# Mutating a nanobody against a DUF86 domain-containing protein

The target is a DUF86 domain-containing protein from Sphingomonadaceae.

Target sequence: MTLNRDIDRLELIIELIDHIRRRLTILTEEPFLRDQDEIDLTSFRLLHIGEAAHKLSEDIKARHPTVPWAAIYQMRNVISHDYPAIIPWRIWDTATTKLDELRALCRAELDNLGE

Starting nanobody: EVQLLESGGGLVQPGGSLRLSCAASGFTLSDSHMSWVRQAPGKGPEWVSGINAKYGVTYYADSVQGRFTISRDNSKNTLYLQMNSLRAEDTAVYYCARDDPDDDGGYSLYDDGESRGQGTLVTVSS

In silico complex, binder last:
Amino acid sequence: MTLNRDIDRLELIIELIDHIRRRLTILTEEPFLRDQDEIDLTSFRLLHIGEAAHKLSEDIKARHPTVPWAAIYQMRNVISHDYPAIIPWRIWDTATTKLDELRALCRAELDNLGE
Amino acid sequence: EVQLLESGGGLVQPGGSLRLSCAASGFTLSDSHMSWVRQAPGKGPEWVSGINAKYGVTYYADSVQGRFTISRDNSKNTLYLQMNSLRAEDTAVYYCARDDPDDDGGYSLYDDGESRGQGTLVTVSS
């Protein structure tokens, strides 16, 4: 049983998404695209989101079949193993338009577990 | 119908230069992020350079930084890759690729090459 590990992973995902959101609310798109340090920071956060999401229990993933779990893991793998292949405008798009569903999932699962 | 036509490849000596062209039709080039991708014999595709649609911000792989320049001429709907100081390891078929952000879930961070032309061969040899 991995209940405590799932709680830690769900909380980490929310925390990392919120760090991304706070940073990118301040920094608009064009300055982001011109700043490799910001691209790398967001990529690092996305890597750990993908790692934690991959390690969530299969029961959680089965409750949320519309989430592209395989794609999220592939994102983590590209960042970890093929950094030169990362396309900066795709980091922006992922970080600003795709994380809301994942965050809502994590929040709902934590609420179900009494968090 | 969306079409991409690469041209300008050829045989060149090390240290030489070539300019590749990619004529786009069926869409407005400046509305899409665009990339150059190359594939050497027996190897997988390698992203080389990209240009962001809205802001025109350019990016380069470390292997070509300082030697290659991506640009576009929106009046001709054409993407370019100026390749200087060519090396033997630059030998490849070069493709221009239209970025397709419509991946499942939007978590794709690299170009898998689905929206590219037929390519133009660059051979760098003594």

Every structure and outcome here is a computer prediction, and none is a laboratory measurement.

## Step 1: N52H + P101L + D112E

In the nanobody's CDR2, Asn52 rests against target Leu33, while CDR3's Pro101 and Asp112 make no lasting contact. The variant is predicted to bind more strongly, and it becomes the baseline, the design that later steps build on.

His52 keeps target Leu33, reaches target Trp89 and hydrogen-bonds to target Glu29. Leu101 meets target Arg90, which also gains a backbone hydrogen bond with binder Ser108; Glu112 stays uninvolved. Histidine's polar ring seems suited to this mixed acidic and hydrophobic patch, though no single mutation can take the credit.

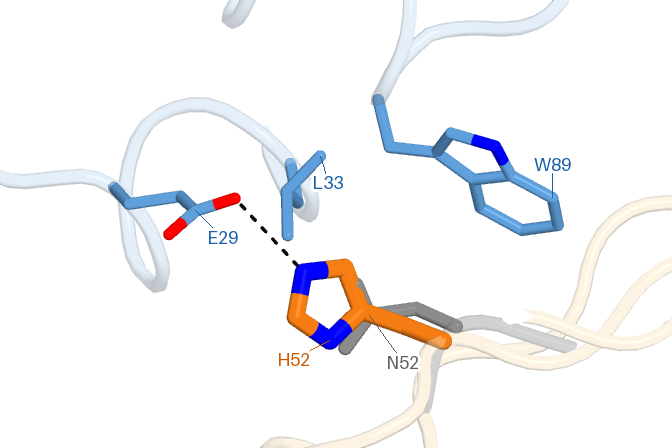
N52H beside target Glu29, Leu33 and Trp89, with the old side chain gray, the new one orange and target residues blue. Dashes in these pictures mark polar contacts in a single prediction; the discussion ignores those that don't recur across predictions.

## Step 2: I51E + H52F + L109F

Binder Ile51 grazes target Trp89, next to His52. CDR3's Leu109 nestles among target Met75, Ile79, Ile86, Arg90 and Ile91, with a backbone hydrogen bond to target Ile87. The predicted call is sharply reduced binding.

The nanobody moves, Glu51 makes no contact, and the hydrogen bonds at positions 52 and 109 disappear. Phenylalanine cannot replace histidine's polar interaction, and it may be too bulky for the leucine site.

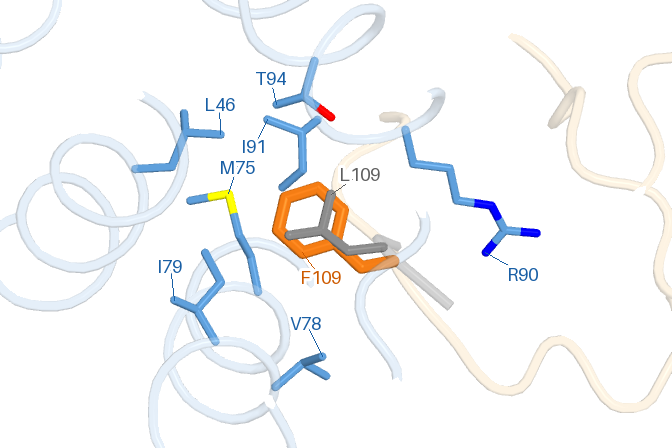
L109F among target Met75, Ile79, Arg90 and Ile91.

## Step 3: Y107L + Y110G + D111I

In CDR3, Tyr107 lies against target Pro68, Ala71, Ile72, Met75, Thr94 and Lys98, hydrogen-bonding to that lysine's backbone. Binder Tyr110 covers target Val78, and binder Asp111 skims target Ile87 and Arg90. This variant is expected to bind the target worse.

Leu107 retains only target Ala71, Gly110 loses target Val78, and Ile111 remains peripheral. The smaller side chains likely leave hydrophobic surface uncovered.

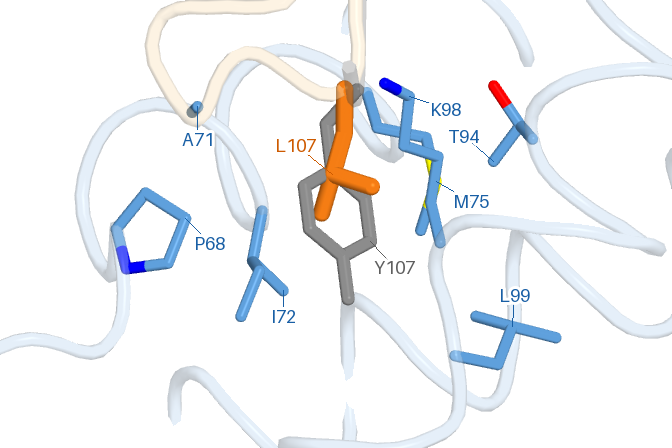
Y107L with target Pro68, Ala71, Ile72, Met75 and Lys98.

## Step 4: Y59M + D99I + G106S

CDR2's Tyr59 touches target Leu33, Pro88 and Trp89 and hydrogen-bonds to the leucine's backbone. In CDR3, Asp99 hydrogen-bonds to target Trp89 and forms a salt bridge with target Arg90, while Gly106's backbone bonds to target Thr94. The variant is predicted to bind less strongly.

Met59 and Ile99 offer nonpolar contact, but all those polar links vanish, as do binder Ser108's bonds to target Arg90. A new salt bridge from binder Asp111 to that arginine apparently cannot compensate.

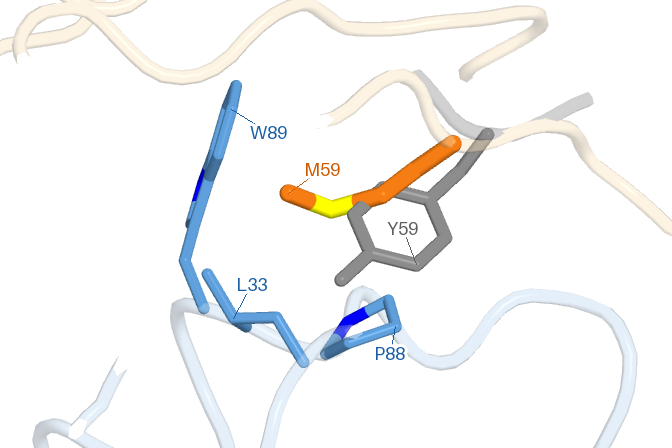
Y59M beside target Leu33, Pro88 and Trp89.

## Step 5: H33M + M34I + Y107W

In CDR1, His33 leans on target Trp89 and Met34 just brushes it; binder Tyr107 fills the patch around target Ile72. The predicted call is essentially no change in binding, so the baseline stays.

Met33 and Ile34 behave like their predecessors. Trp107 loses the hydrogen bond to target Lys98 but covers the same patch plus target Leu99, suggesting that another large aromatic can serve here.

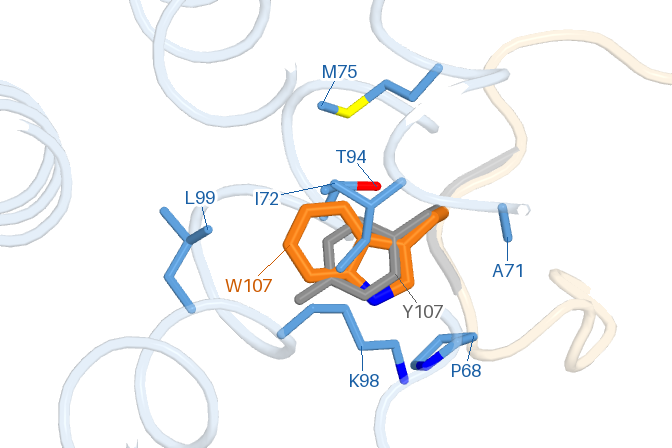
Y107W among target Pro68, Ile72, Met75, Lys98 and Leu99.

## Step 6: H33V + D104Y + D111L

Binder His33 contacts target Trp89, CDR3's Asp104 contacts target Ala71, and binder Asp111 sits at the fringe. The variant is modelled to bind the target far worse.

Val33 keeps its contact and Leu111 has none. In a rearranged complex, Tyr104 takes over much of binder Tyr107's site, including a bond to target Lys98's backbone. The two tyrosines may be competing for one patch.

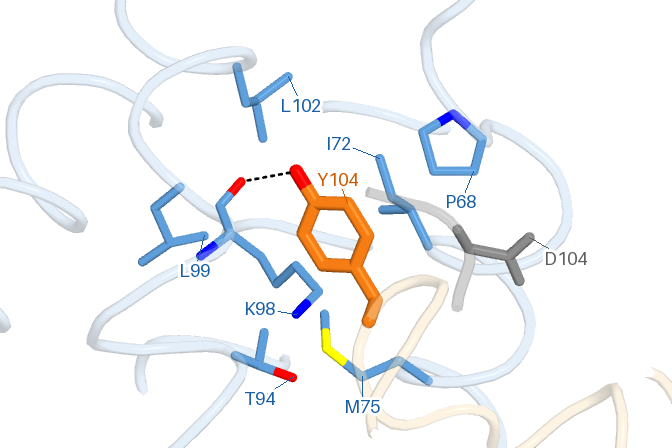
D104Y near target Pro68, Ile72, Met75 and Lys98, with the old binder overlaid on the new pose.

## Step 7: H33I + V57E + Y59F

CDR2's Val57 lies against target Leu33 and Arg34, while binder His33 and Tyr59 both touch target Trp89. The variant is expected to bind much less strongly.

The nanobody repositions, and none of the new residues holds a contact. Glu57 may be unwelcome near target Glu29 and Glu30, and Phe59 lacks tyrosine's hydrogen-bonding hydroxyl, but these effects cannot be separated.

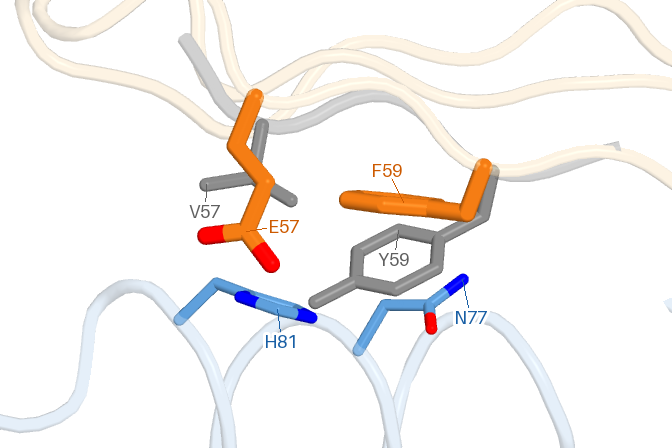
Y59F and V57E with target Asn77 and His81, the old binder overlaid on the new pose.

## Step 8: I51G + D99L + D102E

Binder Ile51 grazes target Trp89, binder Asp99 links target Trp89 and Arg90, and CDR3's Asp102 has no regular partner. The predicted call is a large loss of binding.

No reliable bound arrangement emerges, so there are no new contacts to interpret. Leucine cannot form aspartate's salt bridge, and Gly51 might loosen the base of CDR2.

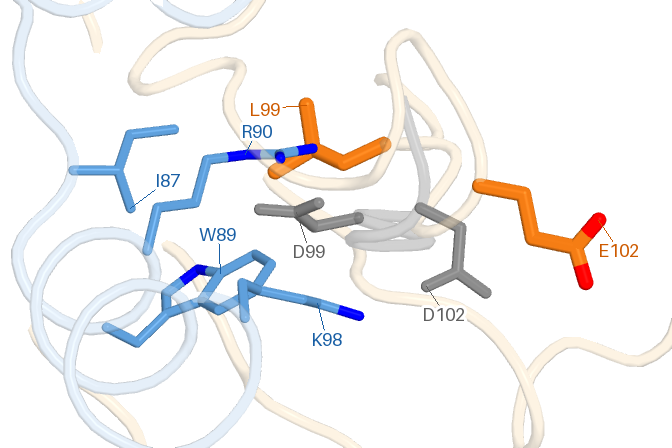
D99L and D102E with target Ile87, Trp89, Arg90 and Lys98.

## Step 9: Y55R + Y107L + L109E

CDR2's Tyr55 rests on target Glu29 and Glu30, while binder Tyr107 and Leu109 both touch target Met75. The variant is predicted to bind the target worse.

The binding position changes. Arg55 forms a salt bridge with target Glu29 and Glu109 with target Lys98, while Leu107 keeps only target Ile72 and Lys98. The new charge pairs probably do not repay the lost hydrophobic contact.

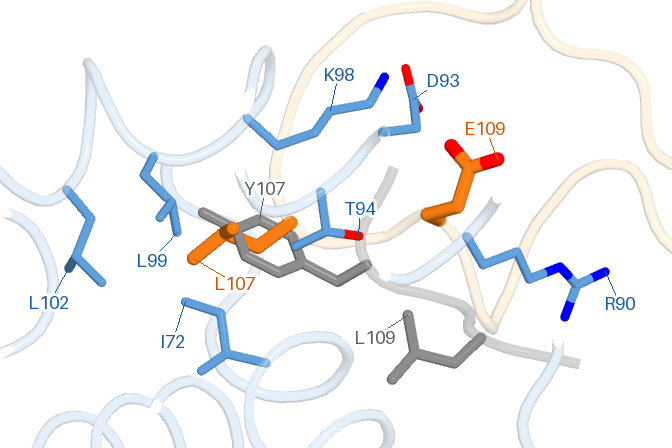
Y107L and L109E near target Ile72, Arg90 and Lys98.

## Step 10: H33F + V57W + D99S

Binder His33 and Asp99 both engage target Trp89, and binder Val57 meets target Leu33 and Arg34. The variant is expected to bind far less strongly.

Its placement is too uncertain for contacts to explain the result. Crowding by the larger rings and loss of the salt bridge to target Arg90 are both plausible causes.

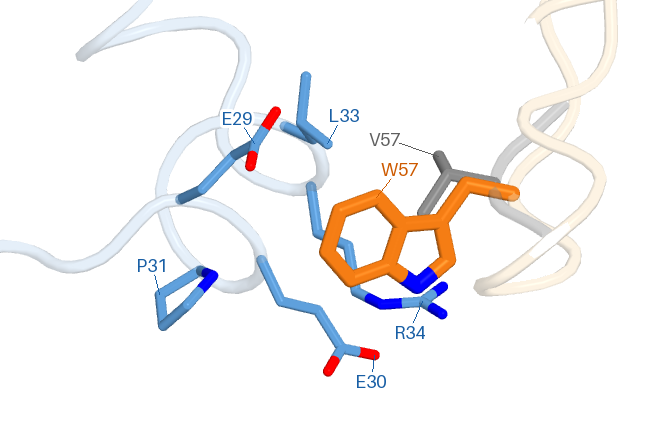
V57W near target Glu30, Leu33 and Arg34, with the variant overlaid on the earlier design's pose.

## Step 11: I51L + D99G + L109I

Binder Ile51 borders target Trp89, binder Asp99 pairs with target Arg90, and binder Leu109 sits against target Met75 and Ile79. The predicted call is reduced binding.

Leu51 changes little, and Ile109 keeps most contacts, trading target Ile86 for Val78. Gly99 offers target Arg90 only a backbone hydrogen bond, making the missing carboxylate the likeliest explanation.

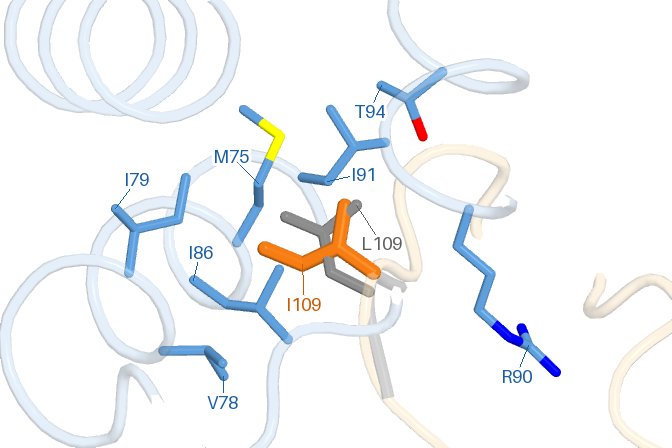
L109I among target Met75, Val78, Ile79 and Ile86.

## Step 12: H33I + V57M + Y110L

Binder His33 touches target Trp89, binder Val57 touches target Leu33 and Arg34, and binder Tyr110 covers target Val78. The variant is expected to bind the target worse.

Those contacts all survive, with Met57 adding target Glu30 and Leu110 adding target Ala85. Binder Tyr59 no longer presses against target Leu33, but the contacts do not clearly explain the decline.

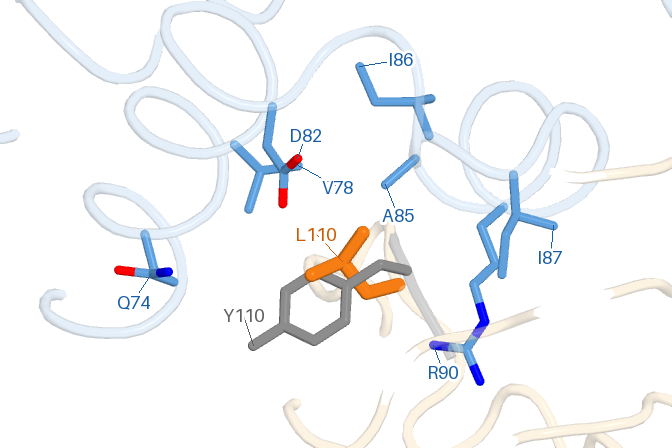
Y110L beside target Gln74, Val78, Ala85 and Arg90.

## Step 13: D104I + Y110W + D111L

Within CDR3, Asp104 meets target Ala71, Tyr110 covers target Val78 and bonds through its backbone to target Arg90, and Asp111 is peripheral. The variant is modelled to bind less strongly.

The complex rearranges: Ile104 enters binder Tyr107's patch, and that tyrosine moves toward target Val78. Trp110 touches target Ile87 and Arg90 without the hydrogen bond, and Leu111 is unengaged. As in step 6, a hydrophobic residue at 104 may pull the loop out of register.

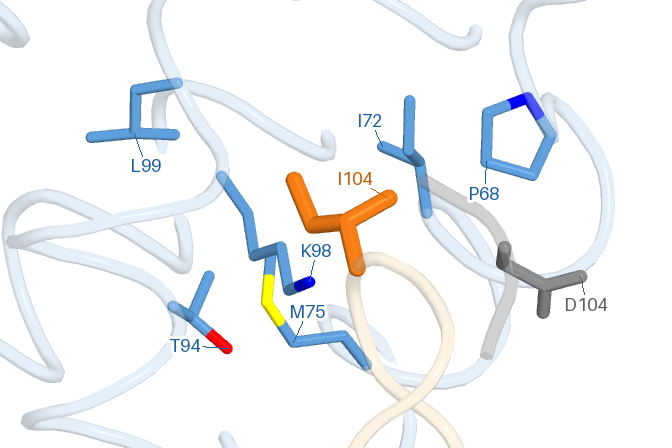
D104I near target Pro68, Ile72, Met75 and Lys98, with the old binder overlaid on the new pose.

## Step 14: H33N + Y55R + V57I

Binder His33 contacts target Trp89, while CDR2's Tyr55 and Val57 line target Glu29, Glu30, Leu33 and Arg34. The predicted call is enhanced binding, and this variant becomes the baseline.

Asn33 keeps target Trp89, Ile57 moves to target Glu30, and Arg55 has no stable partner. As the nanobody resettles, its Tyr59 loses the hydrogen bond to target Leu33. Meanwhile, framework Pro45 meets target Ala85, framework Glu46 meets target Pro84, and framework Trp47 bonds backbone to backbone with that proline. The gain may come from this overall fit, although the same framework contacts are not enough in step 9.

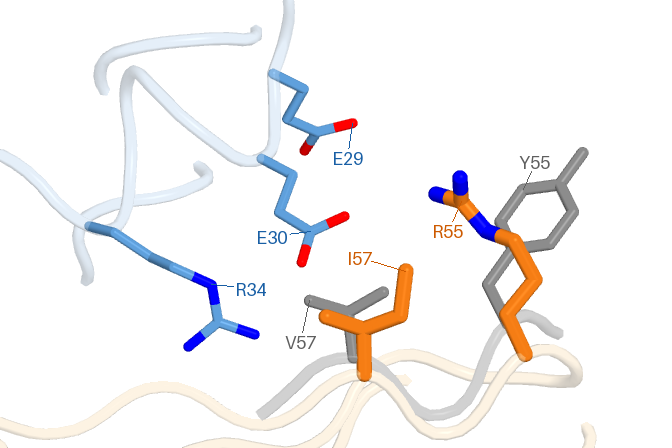
Y55R and V57I near target Glu29, Glu30 and Arg34, with the old binder overlaid on the new pose.

## Step 15: A53G + R55Y + D111I

CDR2's Ala53 and Arg55 have no lasting contacts, and binder Asp111 skims target Ile87. The variant is predicted to bind the target about as well, and it is not carried forward.

Gly53 stays free, Tyr55 touches target Glu29, Glu30 and Leu33, and Ile111 settles against target Ile87. The framework contacts from step 14 disappear, so gains and losses may cancel.

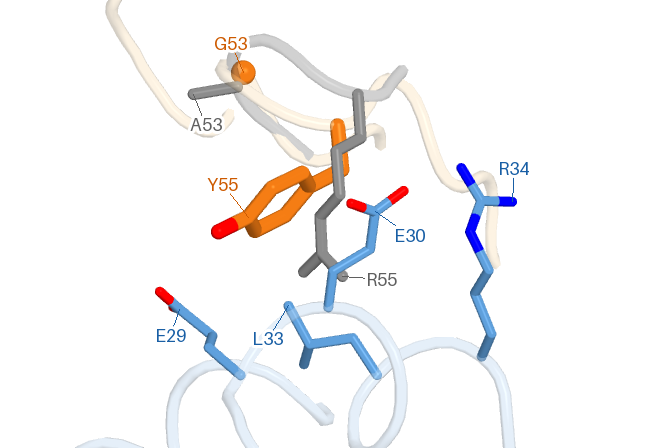
R55Y and A53G near target Glu29, Glu30 and Leu33, with the old binder overlaid on the new pose.

## Step 16: L101E + G106I + L109Y

Binder Leu101 now only brushes target Trp89, Arg90 and Asp93. Binder Gly106 grazes target Lys98, and binder Leu109 occupies its hydrophobic site. The variant is predicted to bind much less strongly.

Glu101 finds no partner, Ile106 reaches target Met75 and Thr94, and Tyr109 relocates to target Val78, Ala85 and Ile87. As with phenylalanine, the ring at 109 may be too large for leucine's place.

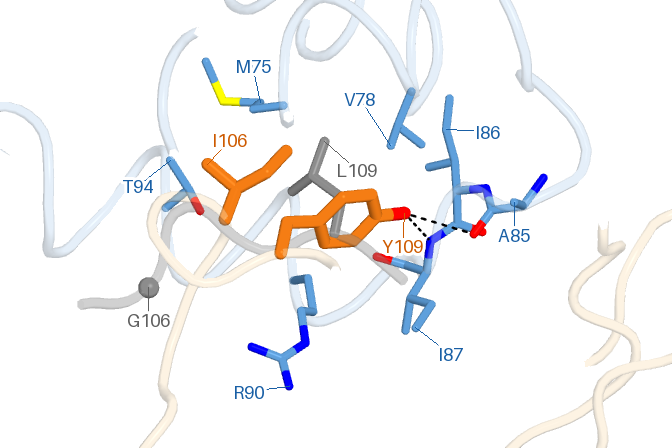
L109Y and G106I with target Met75, Val78, Ala85, Ile87 and Thr94.

## Step 17: L101P + Y107L + Y110G

Binder Leu101 is marginal, and binder Tyr107 spans its broad patch. Binder Tyr110 now covers target Val78 and Ala85 and hydrogen-bonds to target Gln74 and Arg90. The variant is expected to bind the target far worse.

Pro101 and Gly110 hold no contacts, and Leu107 only skims target Met75 and Thr94. Echoing step 3, removing both rings likely costs CDR3 much of its grip.

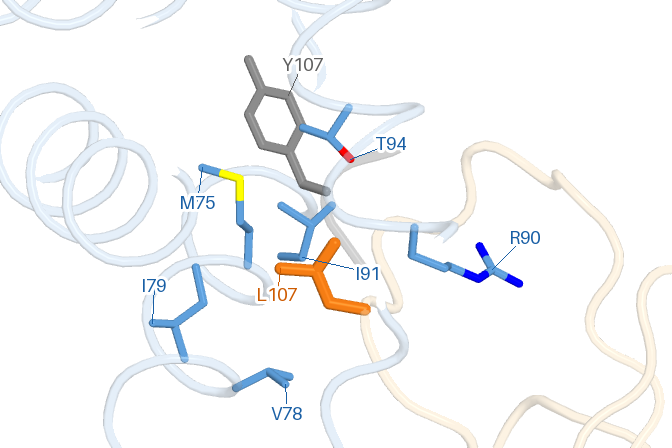
Y107L near target Met75, Arg90 and Thr94, with the old binder overlaid on the new pose.

## The resulting design

The best design comes from step 14 and carries H33N + N52H + Y55R + V57I + P101L + D112E. It is predicted to bind better than the starting nanobody, with moderate confidence in the interface.

Final nanobody: EVQLLESGGGLVQPGGSLRLSCAASGFTLSDSNMSWVRQAPGKGPEWVSGIHAKRGITYYADSVQGRFTISRDNSKNTLYLQMNSLRAEDTAVYYCARDDLDDDGGYSLYDEGESRGQGTLVTVSS

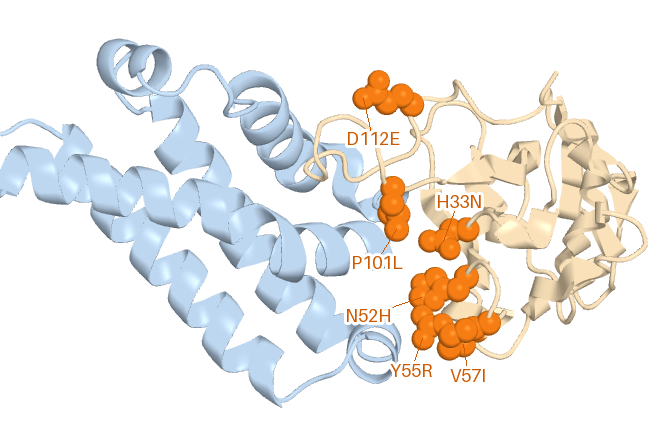
The whole final complex, with the target pale blue, the binder pale orange and side chains that differ from the start as orange spheres.

## What this target wants from a binder

The predictions favor an interface carried by CDR3, though every step combines mutations, so individual preferences are inferences. Binder position 107 suits a large aromatic against target Pro68, Ile72 and Met75. Position 109 suits leucine beside target Ile79 and Ile91, and position 110 suits tyrosine over target Val78. Binder Asp99 supplies a carboxylate for target Trp89 and Arg90, while binder Ser108 adds hydrogen bonds to the arginine.

Around this core, the favored design has a polar ring, His52, between target Glu29 and Trp89, and keeps binder Tyr59 against target Leu33. Binder positions 33, 55 and 57 allow some variation, with asparagine, arginine and isoleucine the best combination tried.

The predictions disfavor designs that remove binder Asp99, shrink the tyrosines at 107 and 110, place a ring or charge at 109, or add a competing hydrophobic side chain at 104.